Biochemist: The target is an acylphosphatase from a Gammaproteobacteria bacterium, a small enzyme that hydrolyses acyl phosphates. The binder is an antibody Fv. H: and L: mark its chains, and numbering runs sequentially along each chain.

Target sequence: MCRRCLVSGRVQGVFFRASTQARAQELGVSGYARNLPDGRVEVLACGAETQVAALCDWLWRGPTYAKVEQVRCEPVDVAPPDTFTTT

Starting design: VH: EVQLVESGAEVKKPGASVKVSCKASGYTSTSRFIHWVRQAPGQRLEWMGWILFSYGITKYSQKFQDRVTITRDTSASTAYMELSSLRSEDTAIYYCARGSGGGGGGGSGGGEYALHYWGQGTLVTVSS VL: QSALTQPASVSGSPGQSITISCTGTSSDIGGFNYVSWFQQHPGKAPKLMLYDVSKRPSGVSSRFSGSKSGNTASLTISGLQAEDEADYYCSSETVRYPLVFGGGTKLTVL

Predicted structure:
């Protein structure tokens, strides 16, 4: 399954994408994390339901210096990538 | 077969606090957001807040943020809502609710996160 | 923040169709597709009838349908039955809160 999440707050310039990639790799979740022009981080998370849920829950915490204000996730029908990348 | 079972009815005096529990069972895969919603007699449903069970992260409505504390005990699969400085206007039925599916955002959207399951409600009566 | 606006009551006869409206703003119903509808019989917890504007949970009759246009969501109940007599609440995600409810609509089946 795949989910697309939008993460708001102080989430750029704080290693958010790299930390998300590390957590996704621990969970066996593929997808991507990328910065949006409006200051949010977009995360695609694909994998088993339990692992995708675990990553999505972690996005509410984020790395140490992030201040996550909102996470909005929704199901998306896309082909799962093989790995988790940052862009 | 997810079930949410709440603690029993309570009678409180103004100025006291109340703590309502919500025990979840039948989980097989999980959205772990537990929401608290209240309904005063003859009034609308009011969202009070939620807790993300795994991390204990909470969000509260502005109306209640000064008086509500939502906590959980992960080993008991139980969430708690404590409302302090009770007033007669706090007389209401207090519900816990959750979605049917996996984790994700804190909103009511998406089929897996819509509020599919509700506790039976806990009547809290505040009177002198 | 402001609640979603619903009519206080609606009535219909058995077999008829009725529609209950739920009006918000661009900051909730107009901006999100996360409208839910709940049925509540007296003394009972709310029951989810529709989510994501128009989707039915398992076990909910196809007589219940939903739509949205602009800032207004609608619940339509066709083939009214006596057991449909209840209070109905809409809800939406907003930019500020994960969840806000409408004021509720009492449906009376004649």
């Amino acid at each position: 399954m795949c989910r697309r999440c939008l993460v708001s707050g102080r989430v750029q310039g704080v290693f958010f994408r790299a930390s998300t990639q590390a957590r996704a790799q621990e969970l066996g979740v593929s997808g991507y994390a990328r910065n949006l022009p409006d200051g949010r981080v977009e995360v695609l998370a694909c994998g088993a339901e339990t692992q995708v849920a675990a990553l999505c829950d972690w996005l509410w915490r984020g790395p140490t210096y992030a201040k996550v204000e909102q996470v909005r996730c929704e199901p998306v029908d896309v082909a799962p990538p093989d790995t988790f990348t940052t862009t | 077969e997810v079930q949410l079972v709440e603690s029993g009815a309570e009678v409180k005096k103004p100025g006291a606090s109340v703590k309502v529990s919500c025990k979840a069972s039948g989980y097989t895969s999980t959205s772990r957001f537990i929401h608290w919603v209240r309904q005063a007699p003859g009034q609308r449903l009011e969202w009070m807040g939620w807790i993300l069970f795994s991390y204990g992260i909470t969000k509260y409505s502005q109306k209640f943020q000064d008086r509500v504390t939502i906590t959980r005990d992960t080993s008991a699969s139980t969430a708690y809502m404590e409302l302090s400085s009770l007033r007669s206007e706090d007389t209401a039925i207090y519900y816990c609710a959750r979605g049917s599916g996996g984790g994700g955002g804190g909103g009511s959207g998406g089929g897996e996160y819509a509020l599919h399951y509700w506790g039976q409600g806990t009547l809290v009566t505040v009177s002198s | 923040q402001s609640a979603l606006t619903q009519p206080a009551s609606v009535s219909g006869s058995p077999g008829q169709s009725i529609t209950i409206s739920c009006t918000g703003t661009s900051s909730d119903i107009g901006g999100f597709n996360y409208v839910s509808w709940f049925q509540q019989h007296p003394g009972k917890a709310p029951k989810l009838m529709l989510y994501d504007v128009s989707k039915r949970p398992s076990g909910v009759s196809s007589r219940f349908s939903g739509s949205k246009s602009g800032n207004t969501a609608s619940l339509t109940i066709s083939g009214l039955q006596a057991e449909d007599e209840a209070d109905y609440y809409c809800s939406s995600e907003t930019v500020r809160y994960p969840l806000v409810f409408g004021g509720g609509t009492k449906l009376t089946v004649l």

How does it sit?

Structural biologist: Mostly through the heavy chain, around target W60. H:F33, H:W50, H:L52, H:I57 and H:K59 all pack there, and H:K59 also hydrogen-bonds to the backbone of target E69. H:R32 forms a salt bridge with target D57, while H:Y55 covers target D57, W58 and R61. H:E112 pairs with target R3 but lies close to target E49, a like charge. On the light chain, L:F32 and L:E93 meet target R72, and L:Y34 hydrogen-bonds to target E74. All of this is computed: the structures are models, and binding effects are predicted by scoring those modelled interfaces, not by experiment.

Biochemist: The first round is a single replacement, H:Y55D. The tyrosine packs on target D57, W58 and R61. What happens?

Structural biologist: Predicted binding is much weaker, so the starting design remains the incumbent. The model finds no reliable placement for the variant, so new contacts can't be read. A likely reason is that aspartate gives up the aromatic surface and brings a negative charge near target D57.

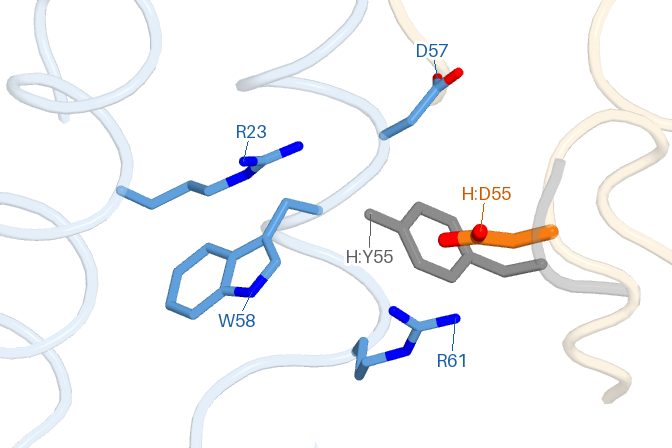
H:Y55D near target R23, D57, W58 and R61, with the old side chain gray, the new one orange and the target residues blue. Dashes in these pictures mark polar contacts in a single prediction; the text follows the consensus of the predictions, so the two can differ.

Biochemist: Next is H:Y55S + H:I57V + H:G102S. The isoleucine packs on target W60 and R61, and the glycine only grazes target R3, E49 and A53.

Structural biologist: Together they are predicted to be strongly damaging, and the incumbent stands. Again the pose is too uncertain to read. All three changes arrive at once, so none can be blamed alone, though serine offers far less surface than tyrosine.

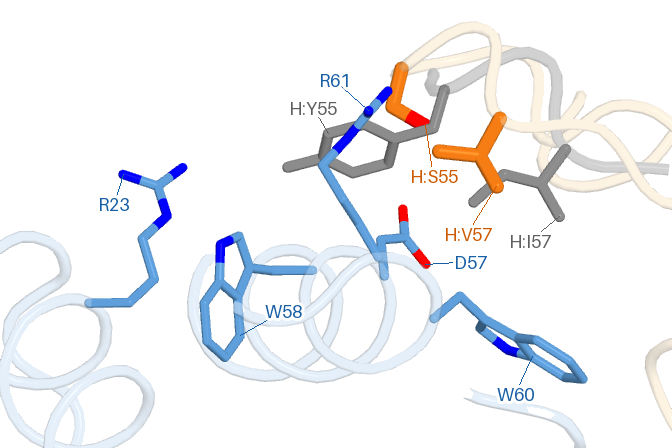
H:Y55S and H:I57V near target R23, D57, W58, W60 and R61.

Biochemist: Then H:F33G + H:Y113Q. The phenylalanine packs on target W60, while H:Y113 has only a slight contact with target R3.

Structural biologist: Predicted binding drops sharply, and the incumbent is kept. The model doesn't settle on an interface. Glycine has no side chain to set against target W60, which probably matters, but the pair isn't separated.

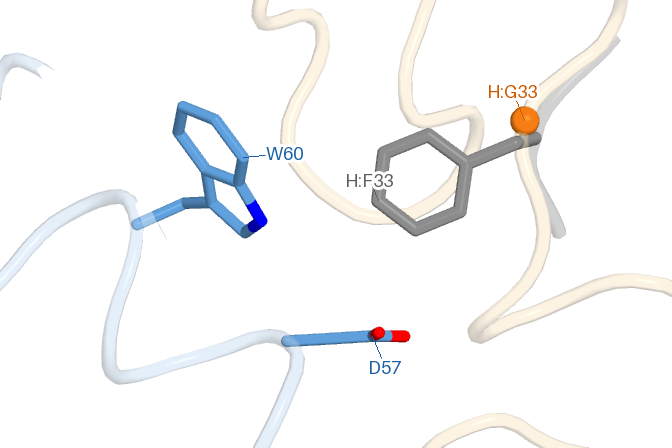
H:F33G near target D57 and W60, with the variant laid onto the earlier design's pose.

Biochemist: What about position 113 alone, with H:Y113H?

Structural biologist: It is predicted to be damaging, though less severely, and it isn't carried forward. The histidine makes no lasting contact with the target. The tyrosine's own contact was so slight that the contacts don't really explain the result.

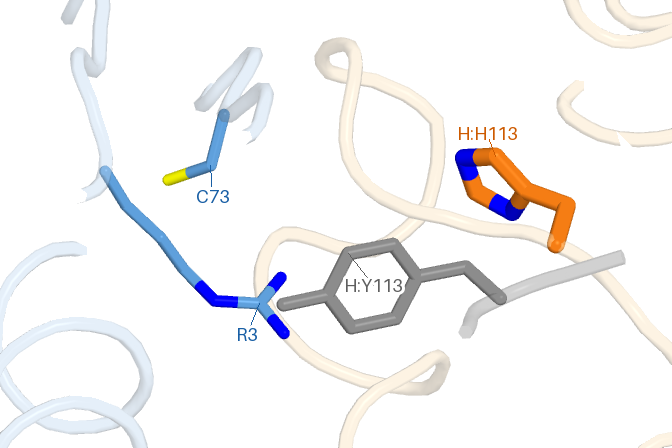
H:Y113H near target R3 and C73.

Biochemist: Now a light-chain replacement, L:V95D, where the valine has no steady contact with the target.

Structural biologist: Predicted binding is stronger, and this becomes the incumbent. The backbone of L:D95 now hydrogen-bonds to target R72. The new negative charge probably also suits that positive residue.

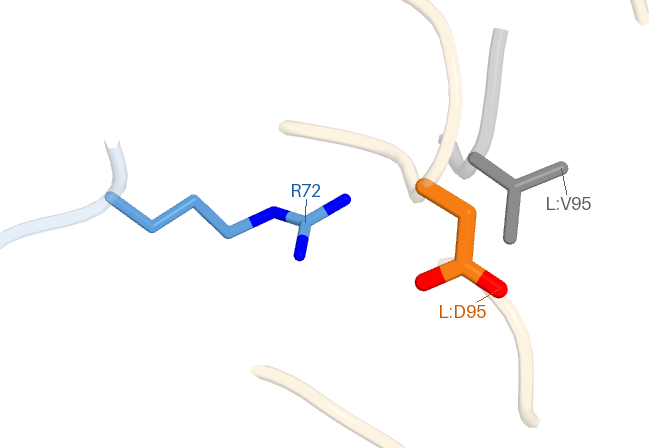
L:V95D near target R72.

Biochemist: On that background comes H:I34M + H:Y113W + H:H116E. None of the three old residues steadily touches the target.

Structural biologist: The set is predicted to be advantageous, and all three are carried forward. None of the new residues touches the target steadily either. The one reported gain is H:R32 packing on target A53. The contacts don't show which replacement helps, or how.

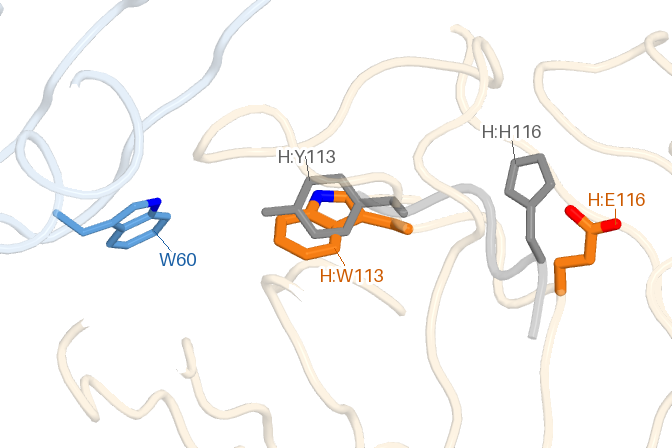
H:Y113W and H:H116E, with target W60.

Biochemist: The next round is H:F33L + H:W50F + H:G107I. The first two old residues pack on target W60, and the glycine grazes target C73.

Structural biologist: Predicted binding is weaker, so the incumbent holds. H:F50 still packs on target W60, but H:L33 and H:I107 have no steady contact. The pose shifts: H:R32 loses target A53, and H:K59 now packs on target E69 and hydrogen-bonds to the backbone of target V68 instead of E69. Losing an aromatic ring at H:33 may contribute, but the three changes are entangled.

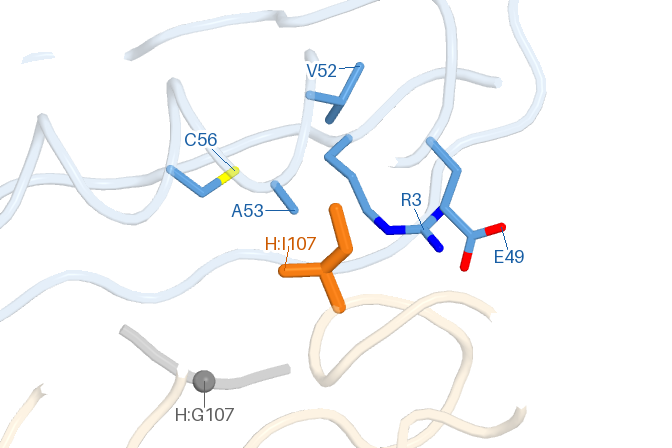
H:G107I near target R3, E49, V52, A53 and C56, with the old binder laid onto the new pose.

Biochemist: H:Y55S returns, now as H:Y55S + H:G107F + H:G109N. Both glycines only brush target C73.

Structural biologist: The combination is predicted to be damaging and is dropped. H:S55 keeps just a slight contact with target R61, and H:F107 lightly meets target C73 and E74. H:N109 does gain hydrogen bonds, from its side chain to the backbone of target V71 and between backbones with target C73. Those gains apparently don't offset the rest, perhaps because serine is too small to replace the tyrosine.

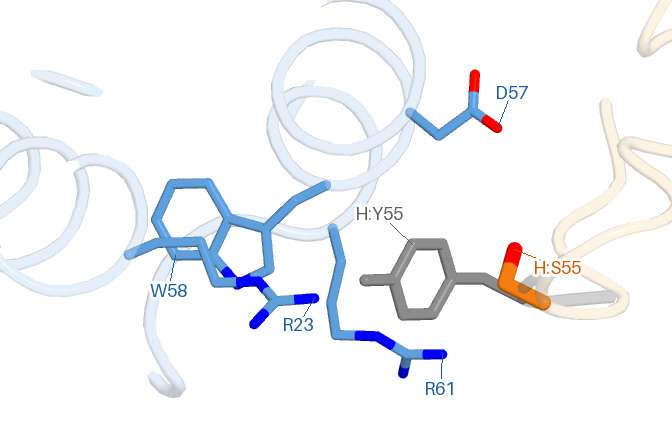
H:Y55S near target R23, D57, W58 and R61.

Biochemist: Next, H:L52I + H:S108D. The leucine packs on target D57 and W60, and the serine side chain hydrogen-bonds to the backbone of target V71.

Structural biologist: Predicted binding is much weaker, and the incumbent stays. There is no trustworthy pose to inspect. Isoleucine is as greasy as leucine but differently branched, so shape may matter at H:52, but this pair can't show it.

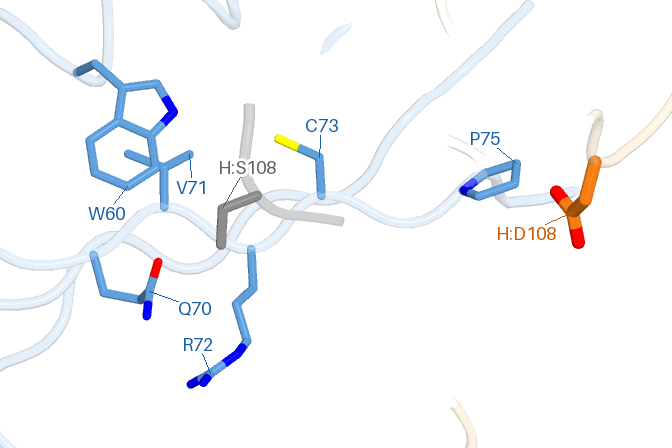
H:S108D near target W60, Q70, V71, R72, C73 and P75, with the variant laid onto the earlier design's pose.

Biochemist: H:L52I appears again in H:L52I + H:S54A + L:D95R. H:S54 hydrogen-bonds to target D57, and the backbone of L:D95 to target R72.

Structural biologist: This is predicted to be severely damaging, so nothing is adopted. The interface isn't resolved with any confidence. One plausible problem is charge, since L:R95 brings a positive side chain toward target R72, but any of the three could be responsible.

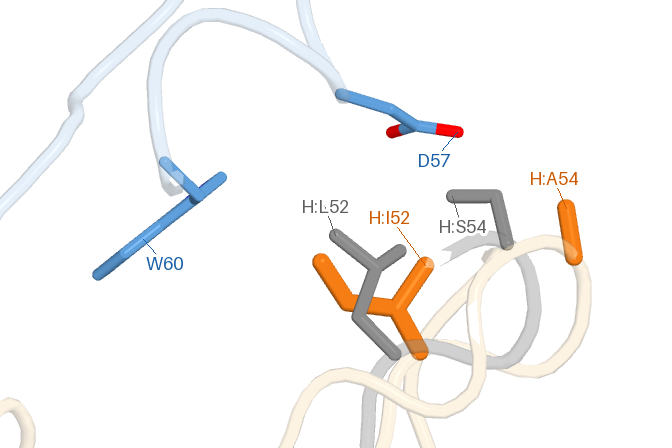
H:L52I and H:S54A near target D57 and W60.

Biochemist: Consider H:Y55F + H:G107V. The tyrosine still covers target D57, W58 and R61, and the glycine still grazes target C73.

Structural biologist: The pair is predicted to be tolerated: binding is about the same, and the incumbent is retained. H:F55 keeps all three of the tyrosine's contacts, and H:V107 packs on target W60. The likely lesson is that the ring at H:55 matters more than its hydroxyl.

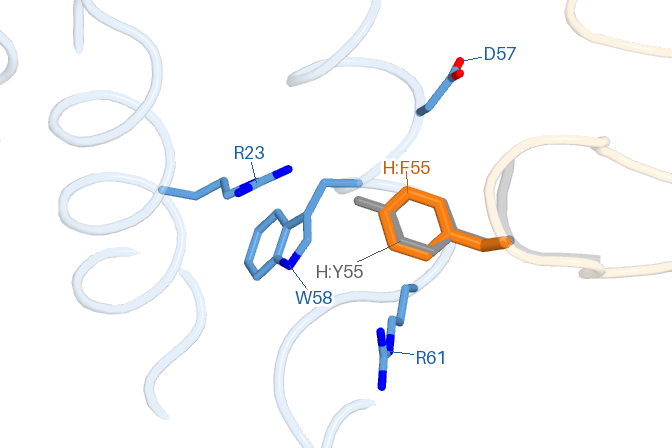
H:Y55F near target R23, D57, W58 and R61.

Biochemist: Now H:G103A + H:S108L. H:G103 has no steady contact, and H:S108 makes its hydrogen bond to the backbone of target V71.

Structural biologist: Predicted binding is stronger, and both replacements join the incumbent. H:L108 gives up that hydrogen bond and packs on target Q70 and R72. H:K59 packs on target W60, while the backbones of H:G105 and H:G107 hydrogen-bond to target R3 and C73. The larger nonpolar side chain probably helps, though H:G103A comes with it.

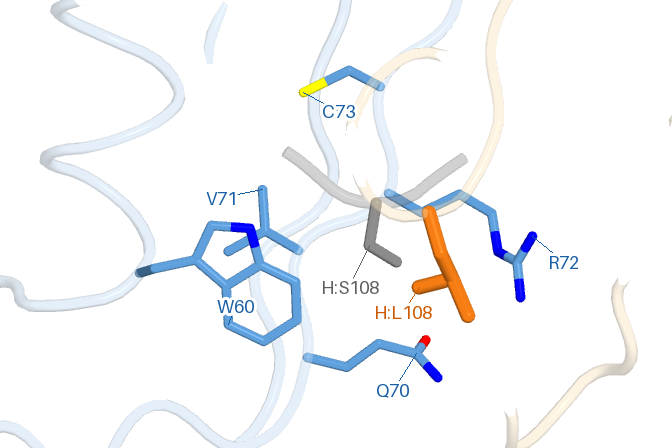
H:S108L near target W60, Q70, V71, R72 and C73.

Biochemist: From there, H:L52I + H:L108R + L:F32Y. L:F32 packs on target R72.

Structural biologist: The trio is predicted to be highly damaging and goes no further. Its pose is unreliable. H:R108 would place a positive charge near target R72, a reasonable suspect among three.

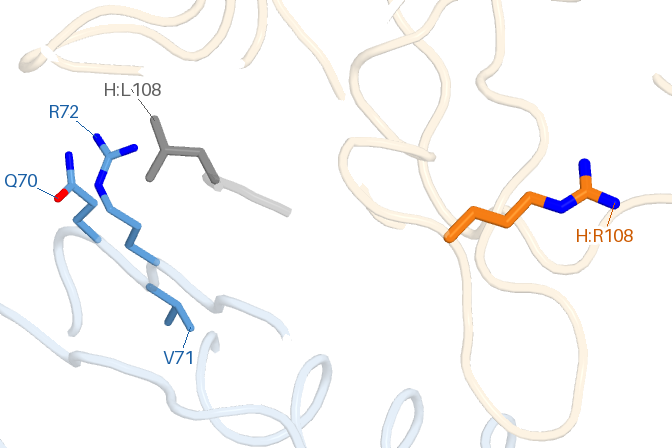
H:L108R near target Q70, V71 and R72, with the variant laid onto the earlier design's pose.

Biochemist: Then H:R32K + H:L52V + L:D95E. H:R32 packs on target A53 and D57 and forms a salt bridge with D57. The backbone of L:D95 now hydrogen-bonds to target Q70.

Structural biologist: Predicted binding falls steeply, and the incumbent is unchanged. No clear interface emerges. Both charge signs are preserved, so charge alone doesn't explain it; valine's smaller size at H:52 may.

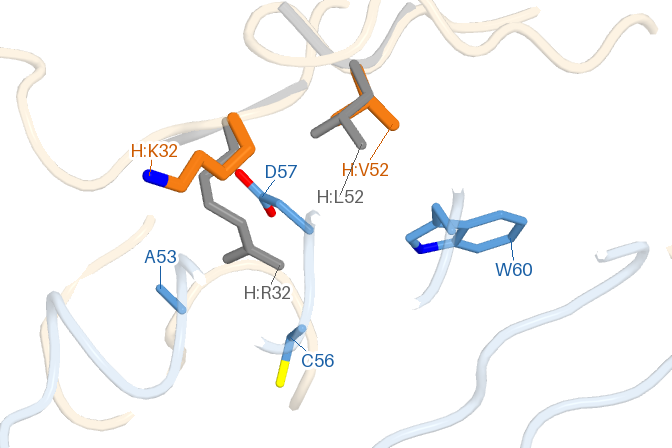
H:R32K and H:L52V near target A53, C56, D57 and W60, with the variant laid onto the earlier design's pose.

Biochemist: Next is H:I57D + L:E93D + L:T94I. H:I57 packs on target W60 and R61, L:E93 forms a salt bridge with target R72, and the backbone of L:T94 hydrogen-bonds to R72.

Structural biologist: The result is predicted to be strongly damaging, and the incumbent remains. Here the contacts are readable. H:D57 gains a salt bridge with target R61, but L:D93 only grazes target R72, and the backbone of L:I94 bonds to target Q70 instead. The pose shifts, losing H:R32's packing on target A53 and the backbone bonds from H:G105 and H:G107. Swapping a nonpolar side chain for a charged one beside target W60 is a likely cost that the new salt bridge doesn't repay.

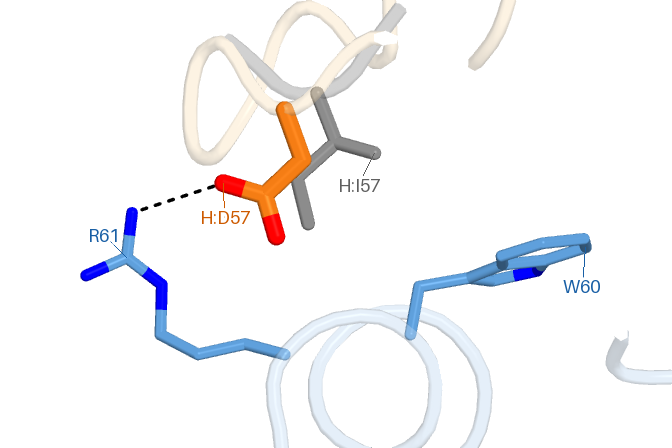
H:I57D near target W60 and R61.

Biochemist: And H:L52I + L:D95V, which puts the original valine back at L:95?

Structural biologist: Predicted binding is much weaker, and the incumbent is kept. The pose can't be trusted. Valine at L:95 was already part of the starting design, so H:L52I is the stronger suspect, though still not isolated.

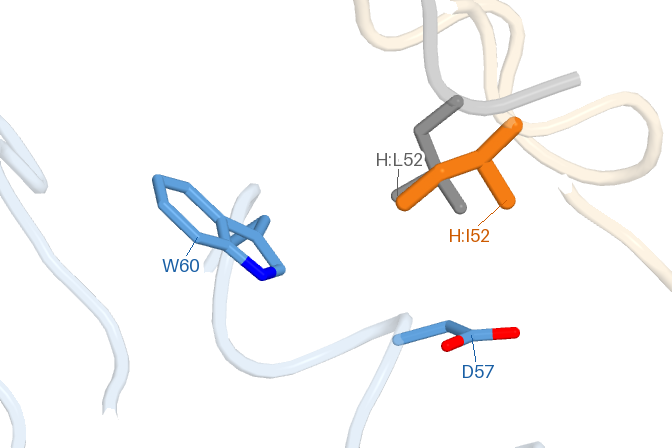
H:L52I near target D57 and W60.

Biochemist: So which design is the overall best?

Structural biologist: The incumbent carrying L:V95D, H:I34M, H:Y113W, H:H116E, H:G103A and H:S108L. Its predicted binding is far stronger than the starting design's.

Final design: VH: EVQLVESGAEVKKPGASVKVSCKASGYTSTSRFMHWVRQAPGQRLEWMGWILFSYGITKYSQKFQDRVTITRDTSASTAYMELSSLRSEDTAIYYCARGSGGAGGGGLGGGEWALEYWGQGTLVTVSS VL: QSALTQPASVSGSPGQSITISCTGTSSDIGGFNYVSWFQQHPGKAPKLMLYDVSKRPSGVSSRFSGSKSGNTASLTISGLQAEDEADYYCSSETDRYPLVFGGGTKLTVL

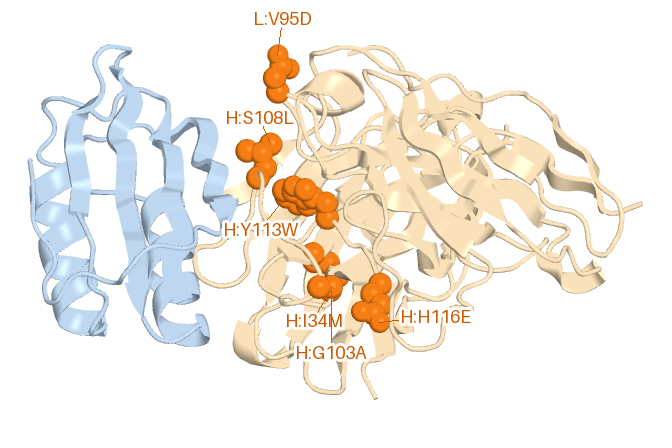
The whole final complex, target pale blue and binder pale orange, with side chains that differ from the start as orange spheres.

Biochemist: What does this target want from a binder?

Structural biologist: The predictions favor a nonpolar, largely aromatic surface around target W60. Keep the aromatics at H:33 and H:50, leucine at H:52 and isoleucine at H:57. Every set altering any of these is predicted to be weaker, but none was tested alone. H:55 needs an aromatic ring: aspartate alone is strongly damaging, serine appears only in weaker sets, and phenylalanine is tolerated alongside H:G107V.

For charge, keep H:R32 facing target D57 and an acid at L:93 facing target R72, preferably glutamate. At L:95, aspartate is the clearest gain, because it was tested alone. At H:108, leucine looks better than serine, while aspartate and arginine occur only in strongly damaging sets. H:K59, which reaches target W60 and E69, was never replaced, so its importance is inferred from contacts alone.

Avoid small or charged side chains against target W60, and added positive charge near target R72. Be wary, too, of trusting a single new contact: several weaker variants gain one. Whether any of these designs truly binds remains unknown.